# Mutating a minibinder against a Megasphaera WH2 domain-containing protein

Target, a WH2 domain-containing protein from Megasphaera: MSYRTVLALNFDAERLRLLKHVSLISKAAVRAVTEEEKDETVGKLLGLSEDEIKEIAALAQESEEGVAIPEDAKPVTKEAIVLCGFDRSAAGELLEAIKRGKLKHVPLKAMLTPNNISWTLRTVLYELNEEHEQFKKMGSK

Starting minibinder: QKEFEKEIKELLEAIREYYYDDGYSDKQIEKILKRYAKAFRSDEKLFKKYRKMIARIYGFKPQ

A model of the two together, with the target as the first chain:
């Protein structure tokens, strides 16, 4: 059975403890990402070799280059999770458990995909925040 | 044009999940989805942009 991993970004200690507890529902290990580790790729944090990362990235239907983060971009401090080894059903169960439990809300979330496995966590965080802000704008109209 | 409307419906259901996970009520979401539907019918570039964003977030390819 594949091991599920939740990469956790920008969680403080208490929120991380809560995330670890709720992630037990999905039999998922939680991996807290340090500030320095944000410059590493998702694949490397999961322990994959460069060749393994290339193999998985080649499964992407559309090749996407990493996005250059603008020099004037503000640091993203929102909590984020990247769900690795989850199918859609398992991800939905985890997100529902977060909502029903003490965490209540994690604003940024994504699945590990062939497109993002070779991205740095900093790039993932930036892109998720940009998408979240677009959803917020549409939701407030 | 049947195919485009089906694609819009599928995308709206994924967007429903996003707002639900973000803590919005069913009533709020219905109001928001009506705005999305109107926007997507009049702006195909916007539709394709959100389709790509949702696929990235949820790891699936809407058809």
């Amino acid at each position: 059975m594949s091991y599920r991993t939740v990469l956790a970004l920008n969680f403080d200690a208490e929120r991380l403890r809560l995330l670890k507890h709720v992630s037990l529902i999905s039999k998922a290990a939680v991996r807290a990402v340090t500030e320095e580790e944000k410059d590493e790729t998702v694949g490397k944090l999961l322990g994959l070799s460069e060749d393994e990362i290339k193999e998985i990235a080649a499964l992407a239907q559309e090749s996407e280059e990493g996005v250059a983060i603008p020099e004037d971009a503000k640091p993203v401090t929102k909590e984020a999770i990247v769900l690795c080894g989850f199918d859609r059903s398992a991800a939905g169960e985890l997100l529902e458990a977060i909502k029903r439990g003490k965490l209540k809300h994690v604003p940024l979330k994504a699945m590990l995909t062939p497109n993002n496995i070779s991205w740095t966590l900093r790039t993932v965080l930036y892109e998720l925040n940009e998408e979240h802000e677009q959803f917020k704008k549409m939701g407030s109209k | 044009q049947k195919e485009f409307e089906k694609e819009i419906k599928e995308l709206l259901e994924a967007i429903r999940e996003y707002y639900y996970d973000d803590g919005y009520s069913d009533k709020q979401i219905e109001k928001i989805l009506k705005r999305y539907a109107k926007a997507f019918r009049s702006d195909e570039k916007l539709f394709k942009k959100y389709r790509k964003m949702i696929a990235r977030i949820y790891g699936f390819k809407p058809q």

All structures and binding effects here are computed predictions, not experimental measurements.

## M53I and I57R

In the binder's third helix, M53 rests against target E131, Q134 and F135, and I57 against K109 and F135. If the binder takes M53I and I57R, it is predicted to bind about as strongly, so the starting design remains the current lead.

R57 forms a salt bridge with target E131, but position 53 loses Q134 and binder I54 loses F135. The gains and losses may cancel.

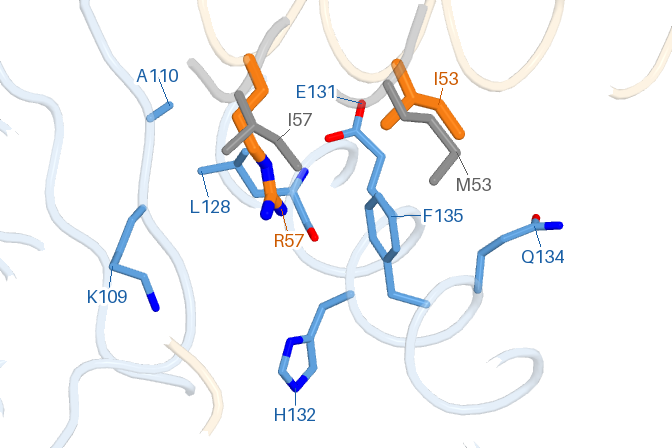
I57R and M53I near target E131 and F135, with old side chains gray, new ones orange and target residues blue. Only one of the repeated predictions is pictured each time, with dashes for its possible hydrogen bonds; a bond that most other predictions lack is treated as absent in the text.

## D21Y and K48R

Binder D21, in the first helix, touches target L95, while K48, in the third, has no steady partner. With D21Y and K48R installed, the design is expected to be a far inferior binder.

The variant cannot be placed reliably on the target, so contacts offer no explanation, and neither mutation can be singled out.

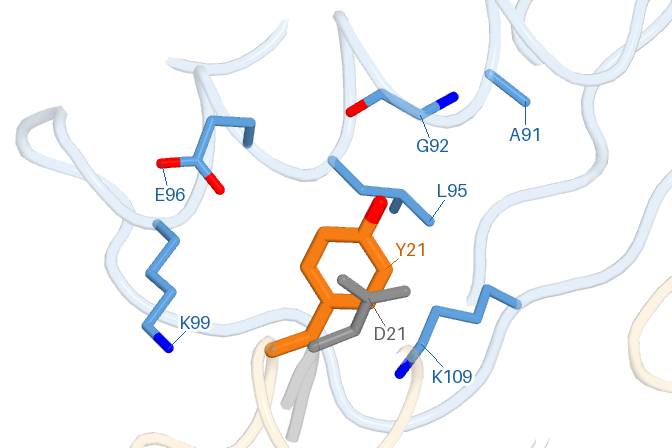
D21Y laid onto the earlier pose, near target G92, L95 and E96.

## Y19N

Y19, in the binder's first helix, lies against target F135 and G139 and hydrogen-bonds to the F135 backbone. Modeling suggests that Y19N costs a great deal of affinity.

No dependable binding mode emerges. Asparagine is probably too short and polar to cover the surface that an aromatic ring does.

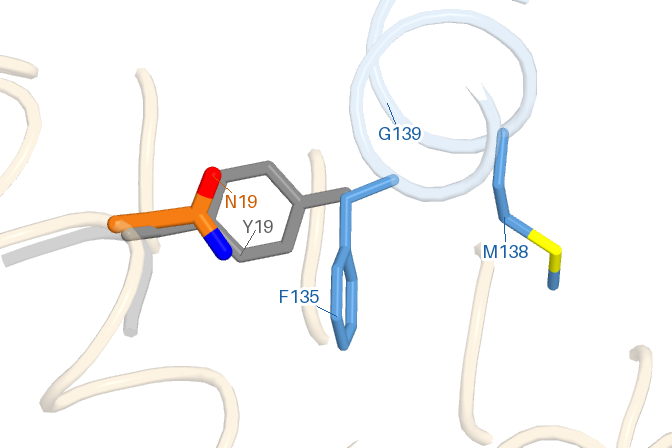
Y19N beside target F135, M138 and G139.

## Y36R

In the binder's second helix, Y36 leans on target M138. Following Y36R, predicted binding is sharply reduced.

The binder's placement becomes uncertain. Methionine pairs well with aromatic rings, and a charged arginine is likely a poor substitute.

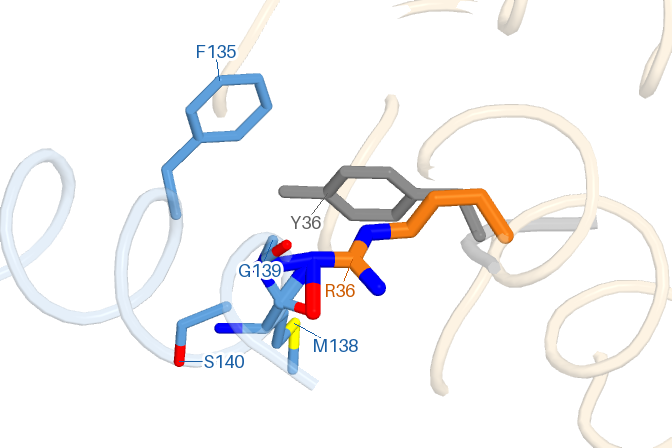
Y36R beside target M138 and G139.

## I15W, Y20H and Y50S

Binder I15 and Y50 reach target F135 from the first and third helices, while Y20 touches target K99 and hydrogen-bonds to E96. The I15W, Y20H and Y50S variant is expected to bind less tightly than the current lead.

There is no trustworthy structure to inspect. Crowding by tryptophan or the loss of either tyrosine could be responsible.

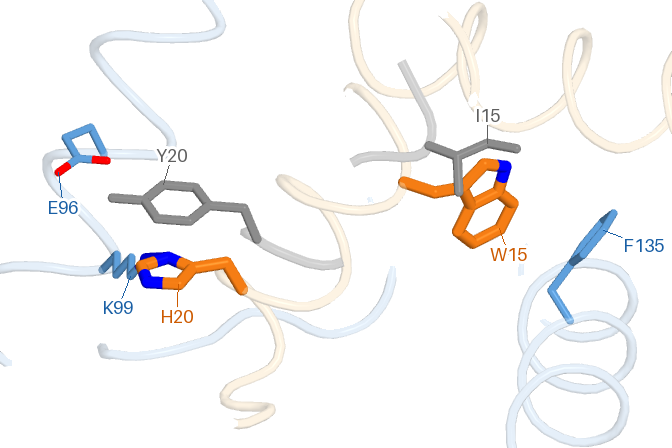
Y20H and I15W with target E96, K99 and F135.

## D21Y and M53I

Binder D21 sits against target L95, and M53 against E131, Q134 and F135. If the binder takes D21Y and M53I, it is predicted to bind less strongly.

The binder shifts: Y21 meets target D87, R88 and M111, and I53 moves to target L48, E52 and I56. Binder R56 loses its salt bridges to E64 and E127, which the new contacts may not repay.

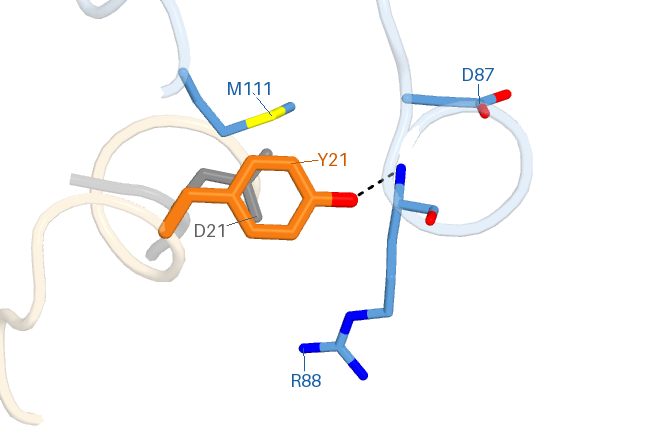
D21Y near target D87, R88 and M111, with the old binder laid onto the variant's pose.

## Y19F and G59S

Binder Y19 packs against target F135 and hydrogen-bonds to its backbone, while G59, in the loop after the third helix, grazes target M111 and T113. With Y19F and G59S installed, the design is predicted to be a much poorer binder.

Its position on the target is unresolved. Serine might disturb a turn that needs glycine's flexibility, but this pair cannot separate that from the loss of tyrosine's hydroxyl.

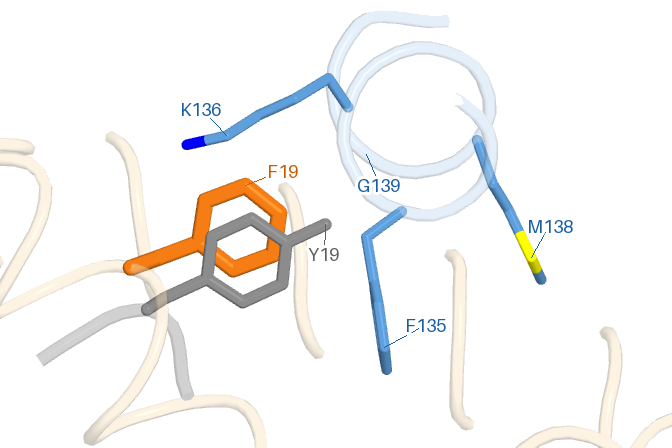
Y19F near target F135, K136 and G139.

## Y18T

Y18, in the binder's first helix, hydrogen-bonds to target H132 and presses against F135. Modeling suggests a large loss of affinity upon Y18T.

No convincing complex results. Threonine probably cannot reach F135 as a ring does, and its branched side chain is also less suited to a helix.

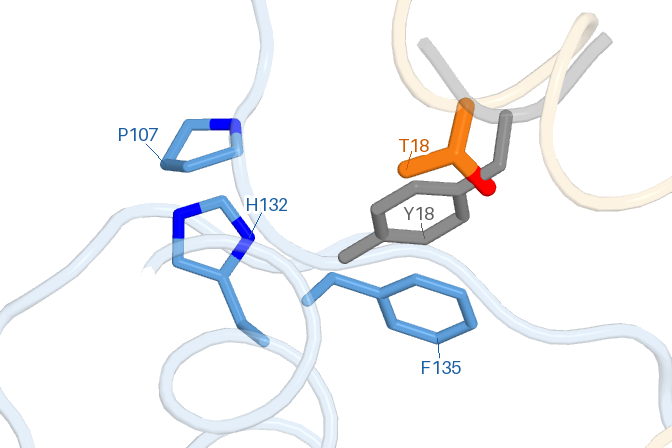
Y18T laid onto the earlier pose, near target P107, H132 and F135.

## F60M

F60, in the binder's final loop, rests on target R88. Following F60M, predicted binding is essentially unaltered, and the mutation is not kept.

M60 touches R88 too, suggesting that this contact does not require a ring.

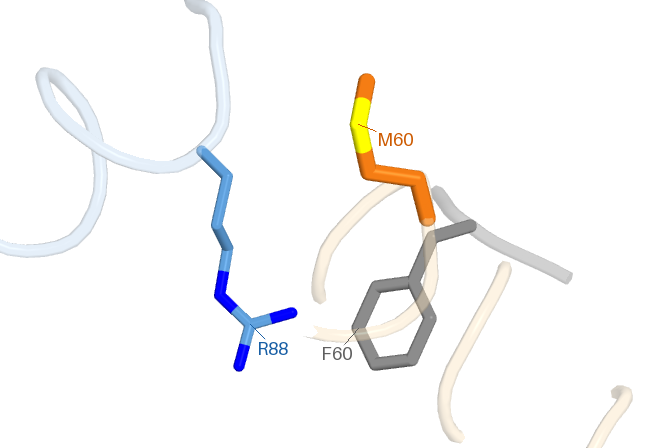
F60M beside target R88.

## M53I, I54M and I57R

Binder M53, I54 and I57 all contact target F135, and I57 also makes a backbone hydrogen bond with target M111. The M53I, I54M and I57R variant is expected to bind more tightly, and it becomes the current lead.

R57 keeps the M111 bond, pairs with target E131 and hydrogen-bonds to the backbones of K109 and L128. Binder D22 and R51 gain salt bridges to target K109 and E62, respectively.

Only I54M separates this from the first variant, so it makes the difference in this combination. Yet M54 only brushes F135 here, so its effect may be indirect, perhaps adjusting how the helix sits.

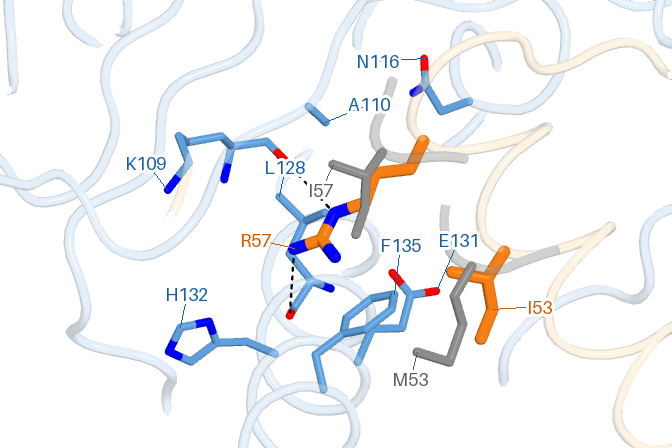
I57R and M53I among target K109, L128, E131 and F135.

## D21Y and A55I

In the current lead, D21 forms a salt bridge with target R88 and touches L95, while A55, in the third helix, hardly reaches target E62, T113 and N115. If the binder takes D21Y and A55I, it is predicted to bind more strongly. Both are carried forward.

Y21 lies across target L95 and E96 and hydrogen-bonds to the G92 backbone, while I55 packs against E62. The larger side chains plausibly fill out the interface. D21Y appeared in two weaker variants earlier, so any benefit seems to depend on the accompanying mutations.

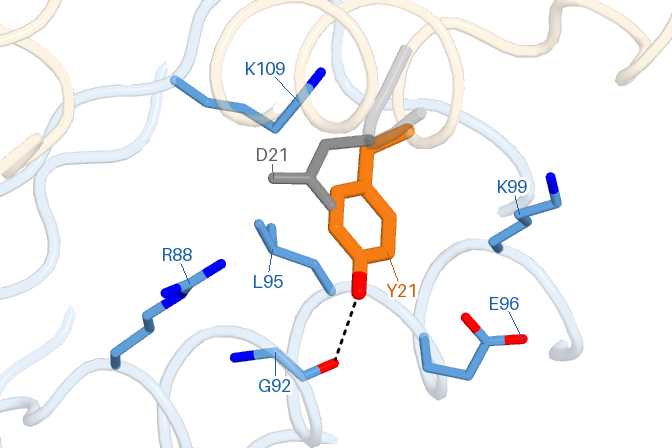
D21Y with target R88, G92, L95 and E96.

## Y20N, Y50Q and Y58W

Binder Y20 contacts target E96 and K99, Y50 touches F135, and Y58, ending the third helix, rests on K109, A110 and L128. With Y20N, Y50Q and Y58W installed, the design is expected to be a far inferior binder.

N20 retains only a backbone bond to K99, Q50 scarcely meets F135, and W58 settles on target L95, A110 and M111. Lost aromatic packing at 20 and 50 is a plausible cause, though tryptophan's bulk may contribute.

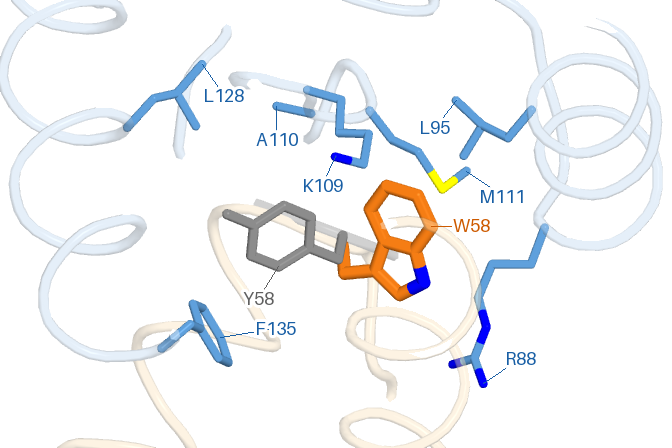
Y58W among target L95, K109, A110 and M111.

## Y18H

Binder Y18 still touches target F135 and hydrogen-bonds to H132. Modeling suggests that the binder gains affinity upon Y18H, making this variant the current lead.

H18 keeps the F135 contact without the H132 bond. Elsewhere, binder R56 regains target W119, and R57 regains K109 and A110. Taken with Y18T, this suggests that a ring matters more than the hydrogen bond, and a smaller one may let the third helix settle better.

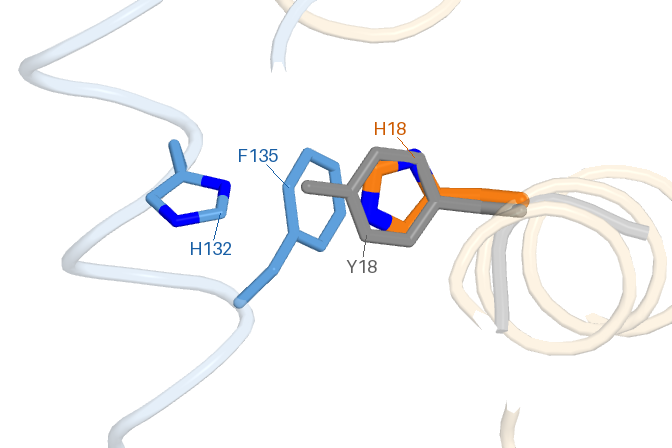
Y18H beside target H132 and F135.

## E17W

E17, in the binder's first helix, forms a salt bridge with target R88. Following E17W, predicted binding is reduced.

W17 spreads over target R88, A91 and L95, but the charge pair disappears, as does binder R57's bond to the L128 backbone. The added packing apparently does not compensate.

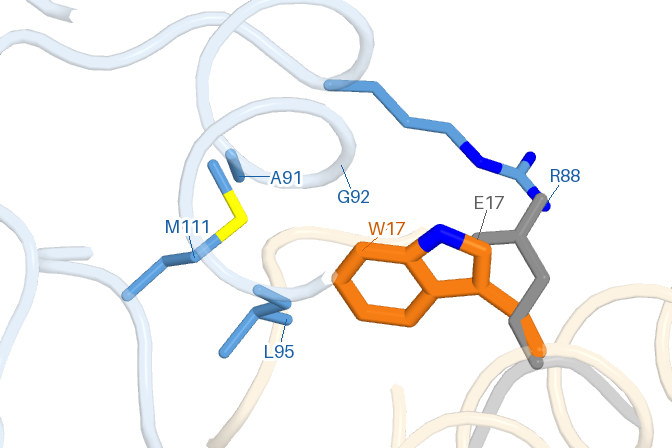
E17W near target R88, A91 and L95.

## Y21D and R57I

Binder Y21 engages target G92, L95 and E96, while R57 links to K109, M111, L128 and E131. The Y21D and R57I variant, which restores both starting residues, is expected to bind far less tightly than the current lead.

The binder docks differently, with D21 pairing with target R88 and I57 lying on target L46 and L48. One or both of the replaced residues probably hold the lead's orientation.

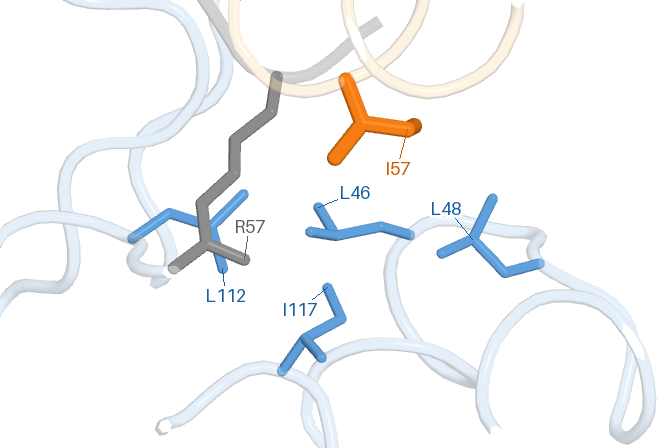
R57I near target L46 and L48, with the old binder laid onto the variant's pose.

## Y20F, K49L and R56A

Binder Y20 hydrogen-bonds to target E96. In the third helix, K49 bonds to target Q134, and R56 pairs with E127 and leans on W119. If the binder takes Y20F, K49L and R56A, it is predicted to bind far less strongly.

F20 only skims E96 and K99, L49 has no steady contact, and A56 keeps its backbone bonds but loses E127 and W119. Removing these polar groups likely causes the drop, though their individual shares are unknown.

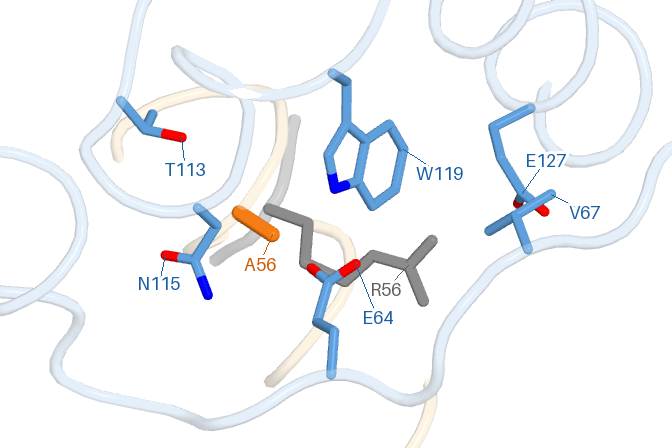
R56A near target N115, W119 and E127.

## Y19F and K48E

Binder Y19 contacts target F135 and bonds to its backbone, while K48 just grazes target E62. With Y19F and K48E installed, the design is predicted to be a roughly equivalent binder, and the current lead stays.

F19 still packs against F135, whose backbone now bonds to binder Y36. The hydroxyl at 19 therefore looks dispensable here. That casts suspicion on G59S in the earlier Y19F variant, although the background differed.

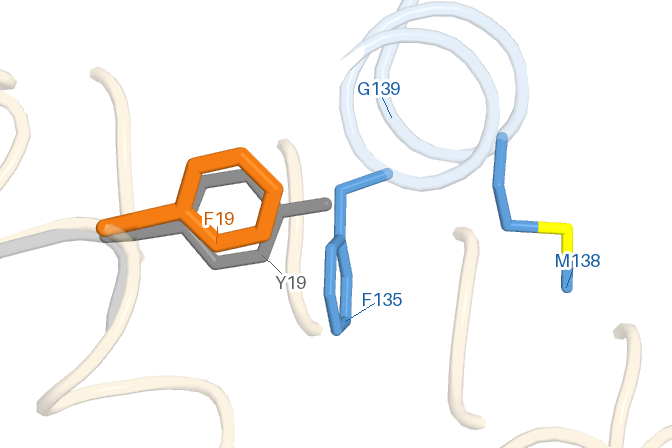
Y19F with target F135, M138 and G139.

## The final design

The best design carries Y18H, D21Y, M53I, I54M, A55I and I57R. It is predicted to bind far better than the start, with a confidently modeled interface.

Final sequence: QKEFEKEIKELLEAIREHYYYDGYSDKQIEKILKRYAKAFRSDEKLFKKYRKIMIRRYGFKPQ

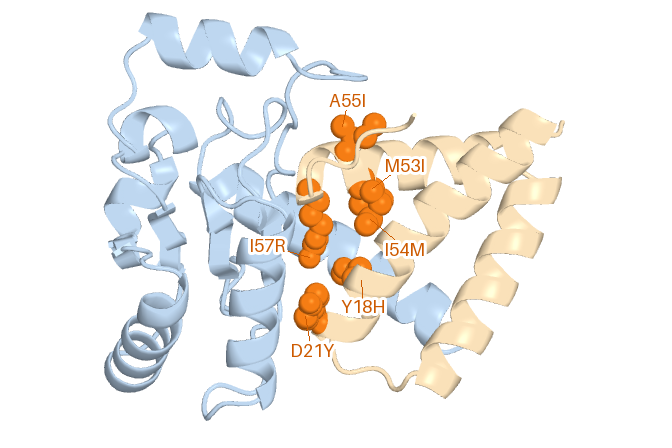
The final complex, with the target pale blue, the binder pale orange and mutated side chains as orange spheres.

## What this target wants

The predictions favor rings and nonpolar side chains around target F135 and M138, supplied by binder H18, Y19, Y36, Y50, I53 and M54. Histidine outperforms tyrosine at 18, and phenylalanine can serve at 19. Small polar residues at either position, or arginine at 36, are strongly disfavored.

Around that patch, the models prefer complementary charges: binder R57 with target E131, R56 with E127, and E17 with R88. Tyrosines at binder positions 20 and 21 cover the target helix from G92 to K99, and I55 meets target E62. Apart from E17, these residues were tested only in combinations, so they are best kept together, especially R57 with I53 and M54.

The predictions discourage trading the salt bridge at 17 for bulk, or stripping several polar contacts at once. Position 60 looks more forgiving, accepting either phenylalanine or methionine.